# Antibody substitutions against a Sphingomonas DUF2254 protein

The target is a DUF2254 domain-containing protein from Sphingomonas.

Target sequence: MDEDLYHAKRMEMIGGFFQVVLLASETEIDGERHAYINSTLAVDAIEHLLAAIIESSPHIKTRKDIRAITEMFEKRLRLGIEHLRQEFDRTGRRPFPVINAN

Starting antibody Fv, numbered sequentially along each chain: VH: QVQLQESGGGLVQPRGSLKLSCAASGFKFSNIQMNWVRQAPGKGLEWVARIDNYANNYATYYADSVRDRFTISRDDSQSMLYLQMNNLKTEDTGIYYCVRDSLAPNFDYWGQGTTLTVSS VL: DIQLTQSPSSLAVSAGEKVTMNCKSSQNYYDPWYLPMFFAWYRQKPGQSPKLLIYWNSRLASGVPDRFTGSGSGTDFTLTISSVQAEDLAVYYCKQYGRDLTFGGGTKLEIK

In silico complex, binder last:
């Protein structure tokens, strides 16, 4: 796949996933739209999707293969969370308009 | 219904000061991020400043063009938004809009605007 | 800083025609920790404040007629008006909300 095409499709998918979460979280109160993110539900749904995608990979066949990829994801996720926190704190902008549900 | 009404615009000399106000009604003001957006004559829109709600410690953010000269503030008990503008320059001339930054959608309600003219 | 470039800067069409206008972001999308950009479209009629038309790239704001459509992907976004009406005489602005908050320069739409 051409490098520019890959990144264009990656941006499209990322935007689409975020949009699905936002639309699933949107509600109407007194004629106004709001979004209240249920992070437990969103993470549960994303984990199910990720597991299904990884399971269909021809490169993931054994328990050792599963362990190797999940260890890689743990490390990358930790770095991603830390990076996003730094950027959100610096800019004051977050892609999810989250309010405490309680 | 949501209403936003700006006031306090006028004619000011360069290096002068002016404070804009915005009265908000029709929503729970204390939960909402608020912004100022300006528009120079015959030009496009420019974001100026934002102030977060109480839950985010009223954090403030500024465009580079106004940093250290403008101060955004709010009074949740009176549902008021303010913009203190100091050391004004001719390029600050324009219409200033009070803008609600709803959680969904963003920038969904705008006031009518108040005009600032900075001229010698 | 992220810049939004709108095109065309102005256009004139007859009522009933289809109009397409574009907004292009300067965002670098090769960043492995790229934050998604959400685009919004605003209409500013002469002498009035801007009004939200489209948010989250393609979601129609309340009370906005369905002749307005937002679309696009990556760094290129489009506002389409399927059958322009006289009341659509305005300047249209795109805005991004993500890592930066910036507006495009506007597209002026005139009705012949």

All structures and binding effects here are computed, not measured.

## Round 1: heavy-chain G26R, light-chain Y55V

Heavy-chain Gly26 grazes target Glu32, and light-chain Tyr55 hydrogen-bonds to target Glu26 and Arg33. What do arginine and valine, respectively, do?

Result: Predicted binding is greatly reduced, and no reliable pose emerges. Valine cannot make tyrosine's hydrogen bonds, though either substitution could be responsible.

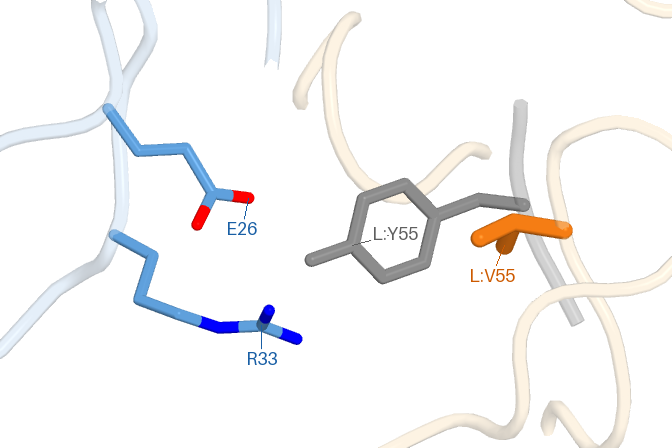
Light-chain Y55V near target Glu26 and Arg33, with the old side chain gray, the new orange and target residues blue. Only one of the repeated predictions is pictured each time, with dashes for its possible hydrogen bonds; the text counts only contacts that most of the models share.

## Round 2: light-chain Y34R and G98L

Tyr34 rests against target Met11 and Ile14, while Gly98 brushes target Arg93. How do arginine and leucine compare?

Result: Predicted affinity decreases, with the pose uncertain. A charge may suit the nonpolar patch poorly, or leucine may crowd its loop.

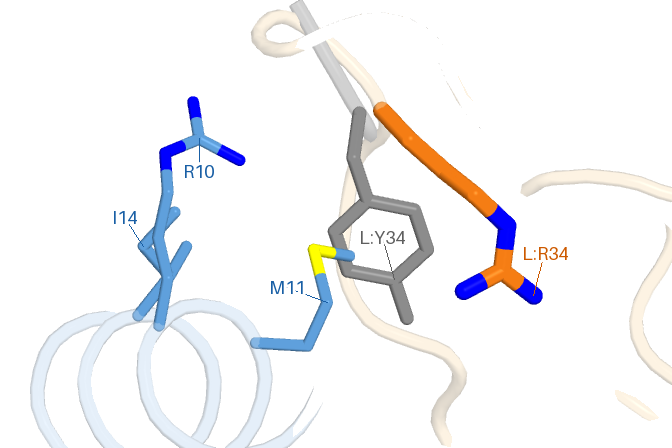
Light-chain Y34R with target Arg10, Met11 and Ile14.

## Round 3: light-chain Y97S and D100Q

Tyr97 lies against target Arg93, which Asp100 only skims. What follows from a small serine and an uncharged glutamine?

Result: Predicted binding is improved, and this pair becomes the incumbent. Both new residues only graze Arg93. Elsewhere, light-chain Asp31 gains a backbone hydrogen bond to target Arg10 and Trp33 reaches target Leu84, while Tyr34 leaves Met11. The binder may settle differently, but neither substitution can be credited alone.

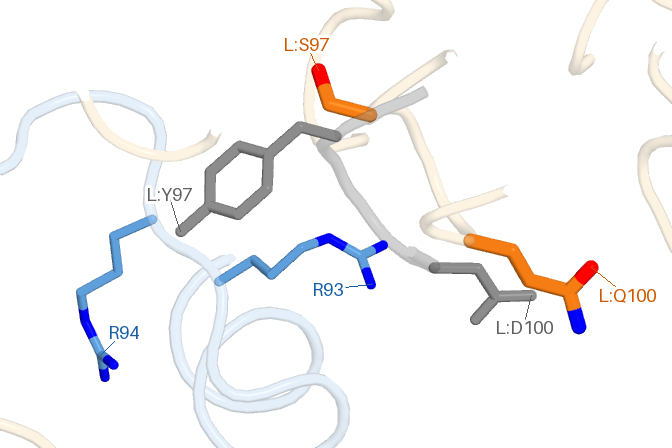
Light-chain Y97S and D100Q with target Arg93 and Arg94.

## Round 4: light-chain N28I

Asn28, in CDR-L1, makes no lasting target contact. Does isoleucine change anything?

Result: The modelled interaction gets stronger, so N28I joins the incumbent. Ile28 nestles against target His7, Ala8 and Met11, and light-chain Tyr30 adds packing against target Asp4. The hydrophobic side chain probably covers helix surface that asparagine leaves unused.

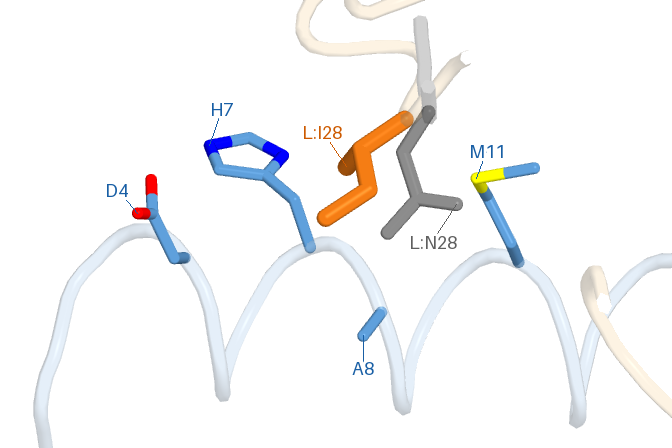
Light-chain N28I with target Asp4, His7, Ala8 and Met11.

## Round 5: light-chain Y55L and S58F

Tyr55 hydrogen-bonds to target Glu26 and Arg33, and Ser58 to target Gln19. Can leucine and phenylalanine stand in?

Result: The pair brings a large predicted loss. Phe58 meets target Gln19 and Leu23, but Leu55 makes no stable contact, and light-chain Ser62 loses its bond to Arg33. The added packing apparently cannot repay the missing hydrogen bonds.

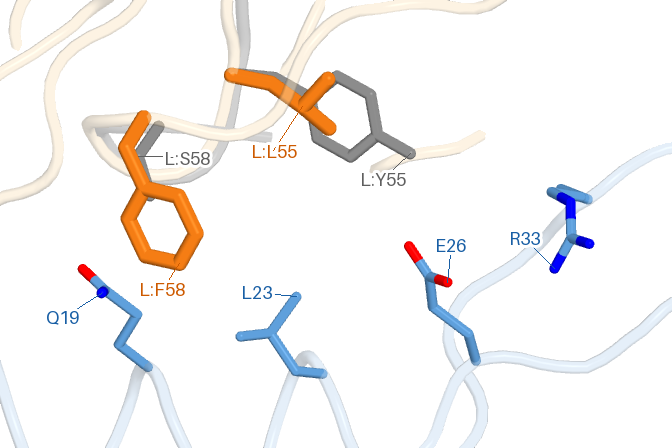
Light-chain S58F and Y55L with target Gln19, Leu23, Glu26 and Arg33.

## Round 6: heavy-chain L103F

Leu103, in CDR-H3, sits against target Arg33 and His34. How does phenylalanine fare?

Result: This substitution alone is predicted to be very harmful, leaving no dependable pose. The rigid ring may be too bulky beside this target strand.

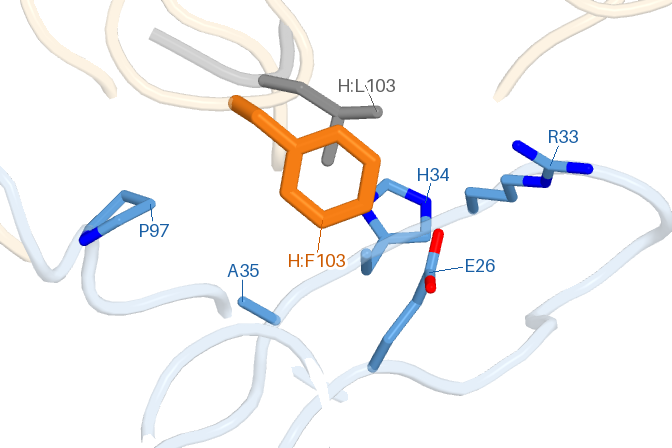
Heavy-chain L103F with target Glu26, Arg33, His34, Ala35 and Pro97.

## Round 7: heavy-chain F27L, light-chain L35A

Heavy-chain Phe27 brushes target Glu32, and light-chain Leu35 leans on target Arg93, Arg94 and Pro95. What happens when both shrink?

Result: Predicted affinity decreases sharply. Leu27 has no consistent contact, and Ala35 keeps only Pro95. Light-chain Ser73 gains a hydrogen bond to target Glu12, but thinner packing on the target loop may outweigh it. Phe27 could also support its own loop.

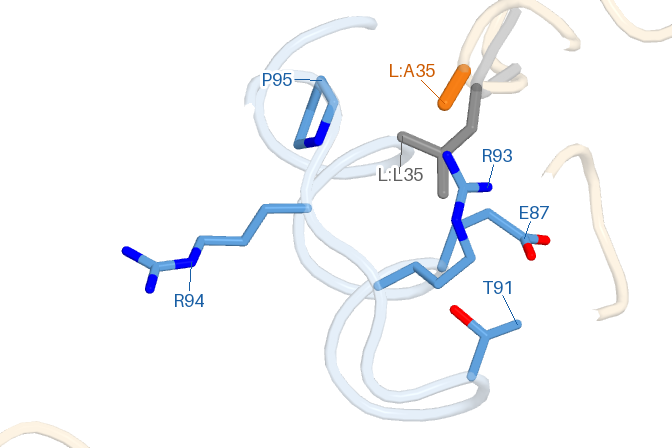
Light-chain L35A with target Glu87, Thr91, Arg93, Arg94 and Pro95.

## Round 8: light-chain F38L

Phe38 contacts target Phe18, Gln19 and Leu22. Is leucine equivalent?

Result: The modelled interaction gets much weaker, and the binder cannot be placed confidently. Leucine is also hydrophobic, so the ring's size and flat shape probably matter.

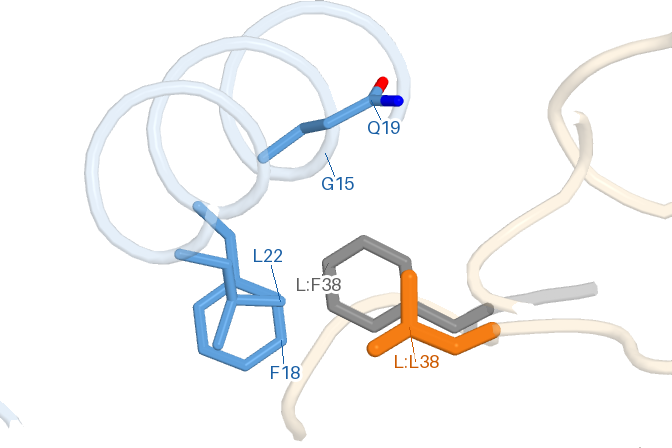
Light-chain F38L with target Gly15, Phe18, Gln19 and Leu22.

## Round 9: heavy-chain F27Y, light-chain P36V

Heavy-chain Phe27 skims target Glu32, while light-chain Pro36 rests on target Phe18. What do tyrosine and valine bring?

Result: A large predicted loss follows, with no trustworthy pose. Proline may hold the backbone in shape, although F27Y could contribute.

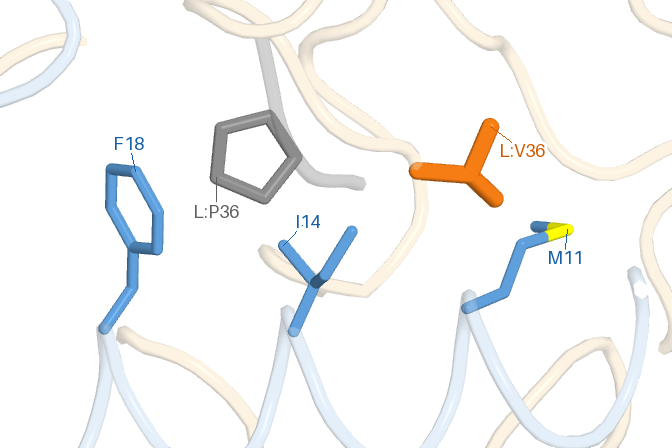
Light-chain P36V, overlaid on the earlier design's pose, with target Met11, Ile14 and Phe18.

## Round 10: light-chain Y29N and P36G

Tyr29 touches target Met11, and Pro36 target Phe18. How do polar asparagine and flexible glycine perform?

Result: Predicted binding is strongly reduced, and the pose is unresolved. Both substitutions remove nonpolar surface, and glycine may loosen the backbone.

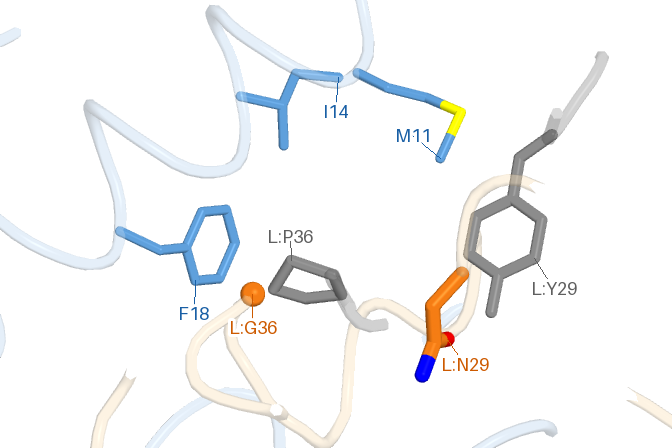
Light-chain P36G and Y29N, overlaid on the earlier design's pose, with target Met11, Ile14 and Phe18.

## Round 11: heavy-chain G26R and S102Y

Gly26 grazes target Glu32, and Ser102 has no persistent target contact. What do the larger arginine and tyrosine do?

Result: Together they are predicted to be very harmful, yielding no reliable pose. The contacts do not explain why, and G26R is again not tested alone.

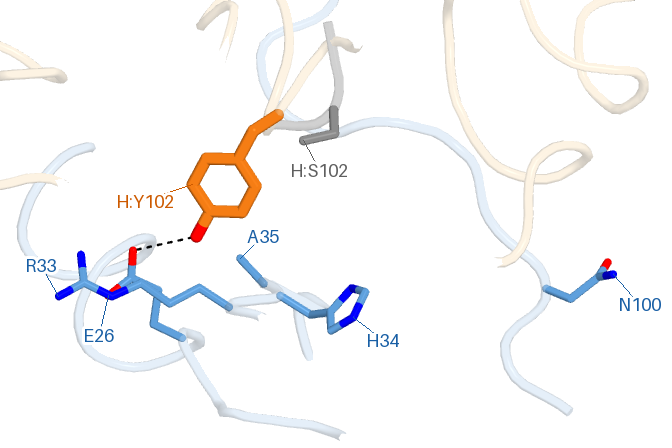
Heavy-chain S102Y with target Glu26, Arg33, His34, Ala35 and Asn100.

## Round 12: light-chain S58T

Ser58 hydrogen-bonds to target Gln19. Does threonine's extra methyl group matter?

Result: Predicted binding is essentially unchanged, and the incumbent retains serine. Thr58 keeps the bond to Gln19, suggesting that either small hydroxyl side chain serves.

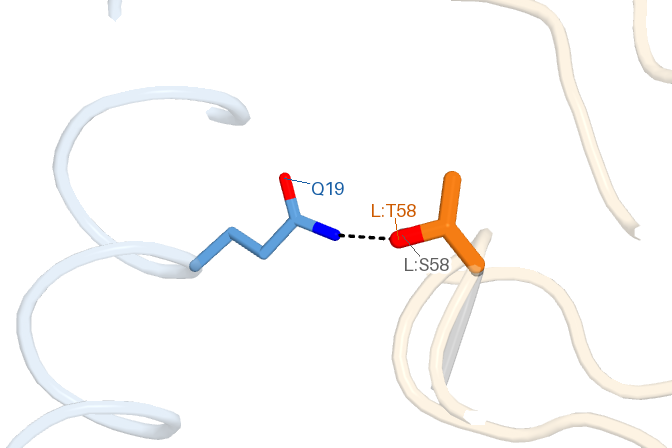
Light-chain S58T with target Gln19.

## Round 13: heavy-chain L103Y, light-chain Y34G

Heavy-chain Leu103 contacts target Arg33 and His34, and light-chain Tyr34 target Ile14. What if the first gains a ring and the second loses one?

Result: Predicted affinity decreases steeply, and no convincing pose appears. Tyrosine may crowd position 103 as phenylalanine seems to, while glycine has no side chain to cover Ile14.

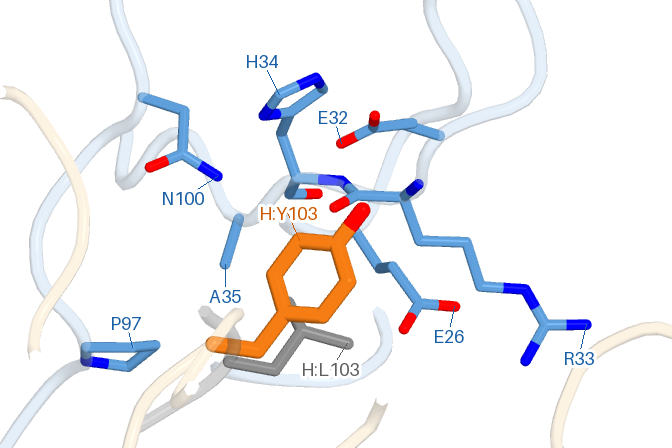
Heavy-chain L103Y, overlaid on the earlier design's pose, with target Glu32, Arg33, His34 and Ala35.

## Round 14: light-chain Y29L and P36I

Tyr29 meets target Met11, and Pro36 target Phe18. Are the hydrophobic leucine and isoleucine interchangeable with them?

Result: The modelled interaction gets far weaker, without a settled pose. Every Pro36 replacement accompanies a large predicted loss, hinting that its backbone constraint matters, but each comes with another substitution.

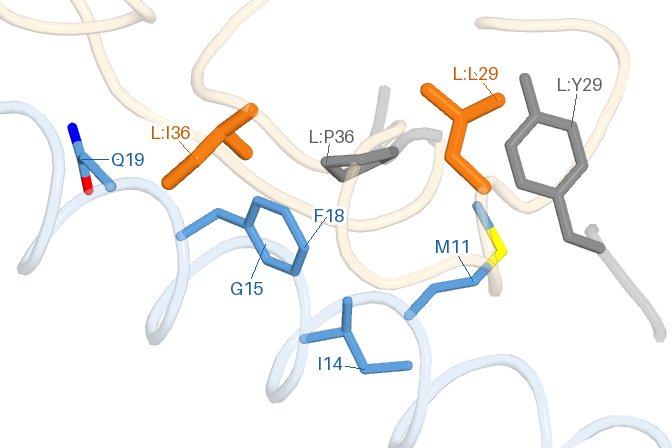
Light-chain P36I and Y29L, overlaid on the earlier design's pose, with target Met11, Ile14 and Phe18.

## Round 15: heavy-chain D52E

Asp52 lightly touches target Gly92. What does a longer side chain of the same charge do?

Result: Predicted binding is greatly reduced, with the pose in doubt. So slight a contact does not explain this; aspartate may help shape CDR-H2.

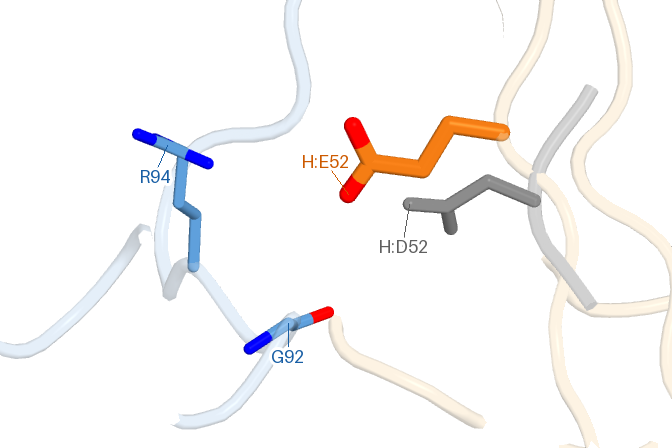
Heavy-chain D52E with target Gly92 and Arg94.

## The final design

The best design carries light-chain N28I, Y97S and D100Q. Its predicted binding is much improved over the start, and its modelled interface is moderately confident.

Final sequence: VH: QVQLQESGGGLVQPRGSLKLSCAASGFKFSNIQMNWVRQAPGKGLEWVARIDNYANNYATYYADSVRDRFTISRDDSQSMLYLQMNNLKTEDTGIYYCVRDSLAPNFDYWGQGTTLTVSS VL: DIQLTQSPSSLAVSAGEKVTMNCKSSQIYYDPWYLPMFFAWYRQKPGQSPKLLIYWNSRLASGVPDRFTGSGSGTDFTLTISSVQAEDLAVYYCKQSGRQLTFGGGTKLEIK

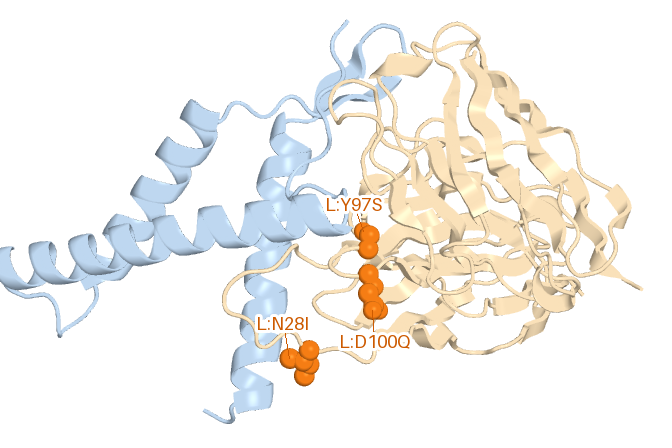
The final complex, with the target pale blue, the binder pale orange and side chains that differ from the start as orange spheres.

## What this target wants

The predictions favor nonpolar light-chain coverage of the target helix from His7 to Leu23. The clearest evidence supports isoleucine at 28 and phenylalanine at 38. Paired substitutions also suggest keeping Tyr29, Tyr34 and Pro36 there, and Leu35 against the target's Arg93 loop. Light-chain Trp33 and Trp56 pack broadly but are untested.

Polar target residues appear to need hydrogen-bonding partners: light-chain Tyr55 for Glu26 and Arg33, and serine or threonine at 58 for Gln19. Near target Arg93, light-chain Ser97 and Gln100 are favored as a pair.

On the heavy chain, the predictions favor Leu103 over aromatic rings and Asp52 over glutamate. They argue against stripping hydrogen-bonding groups, trimming well-packed side chains, or assuming that a conservative substitution is harmless.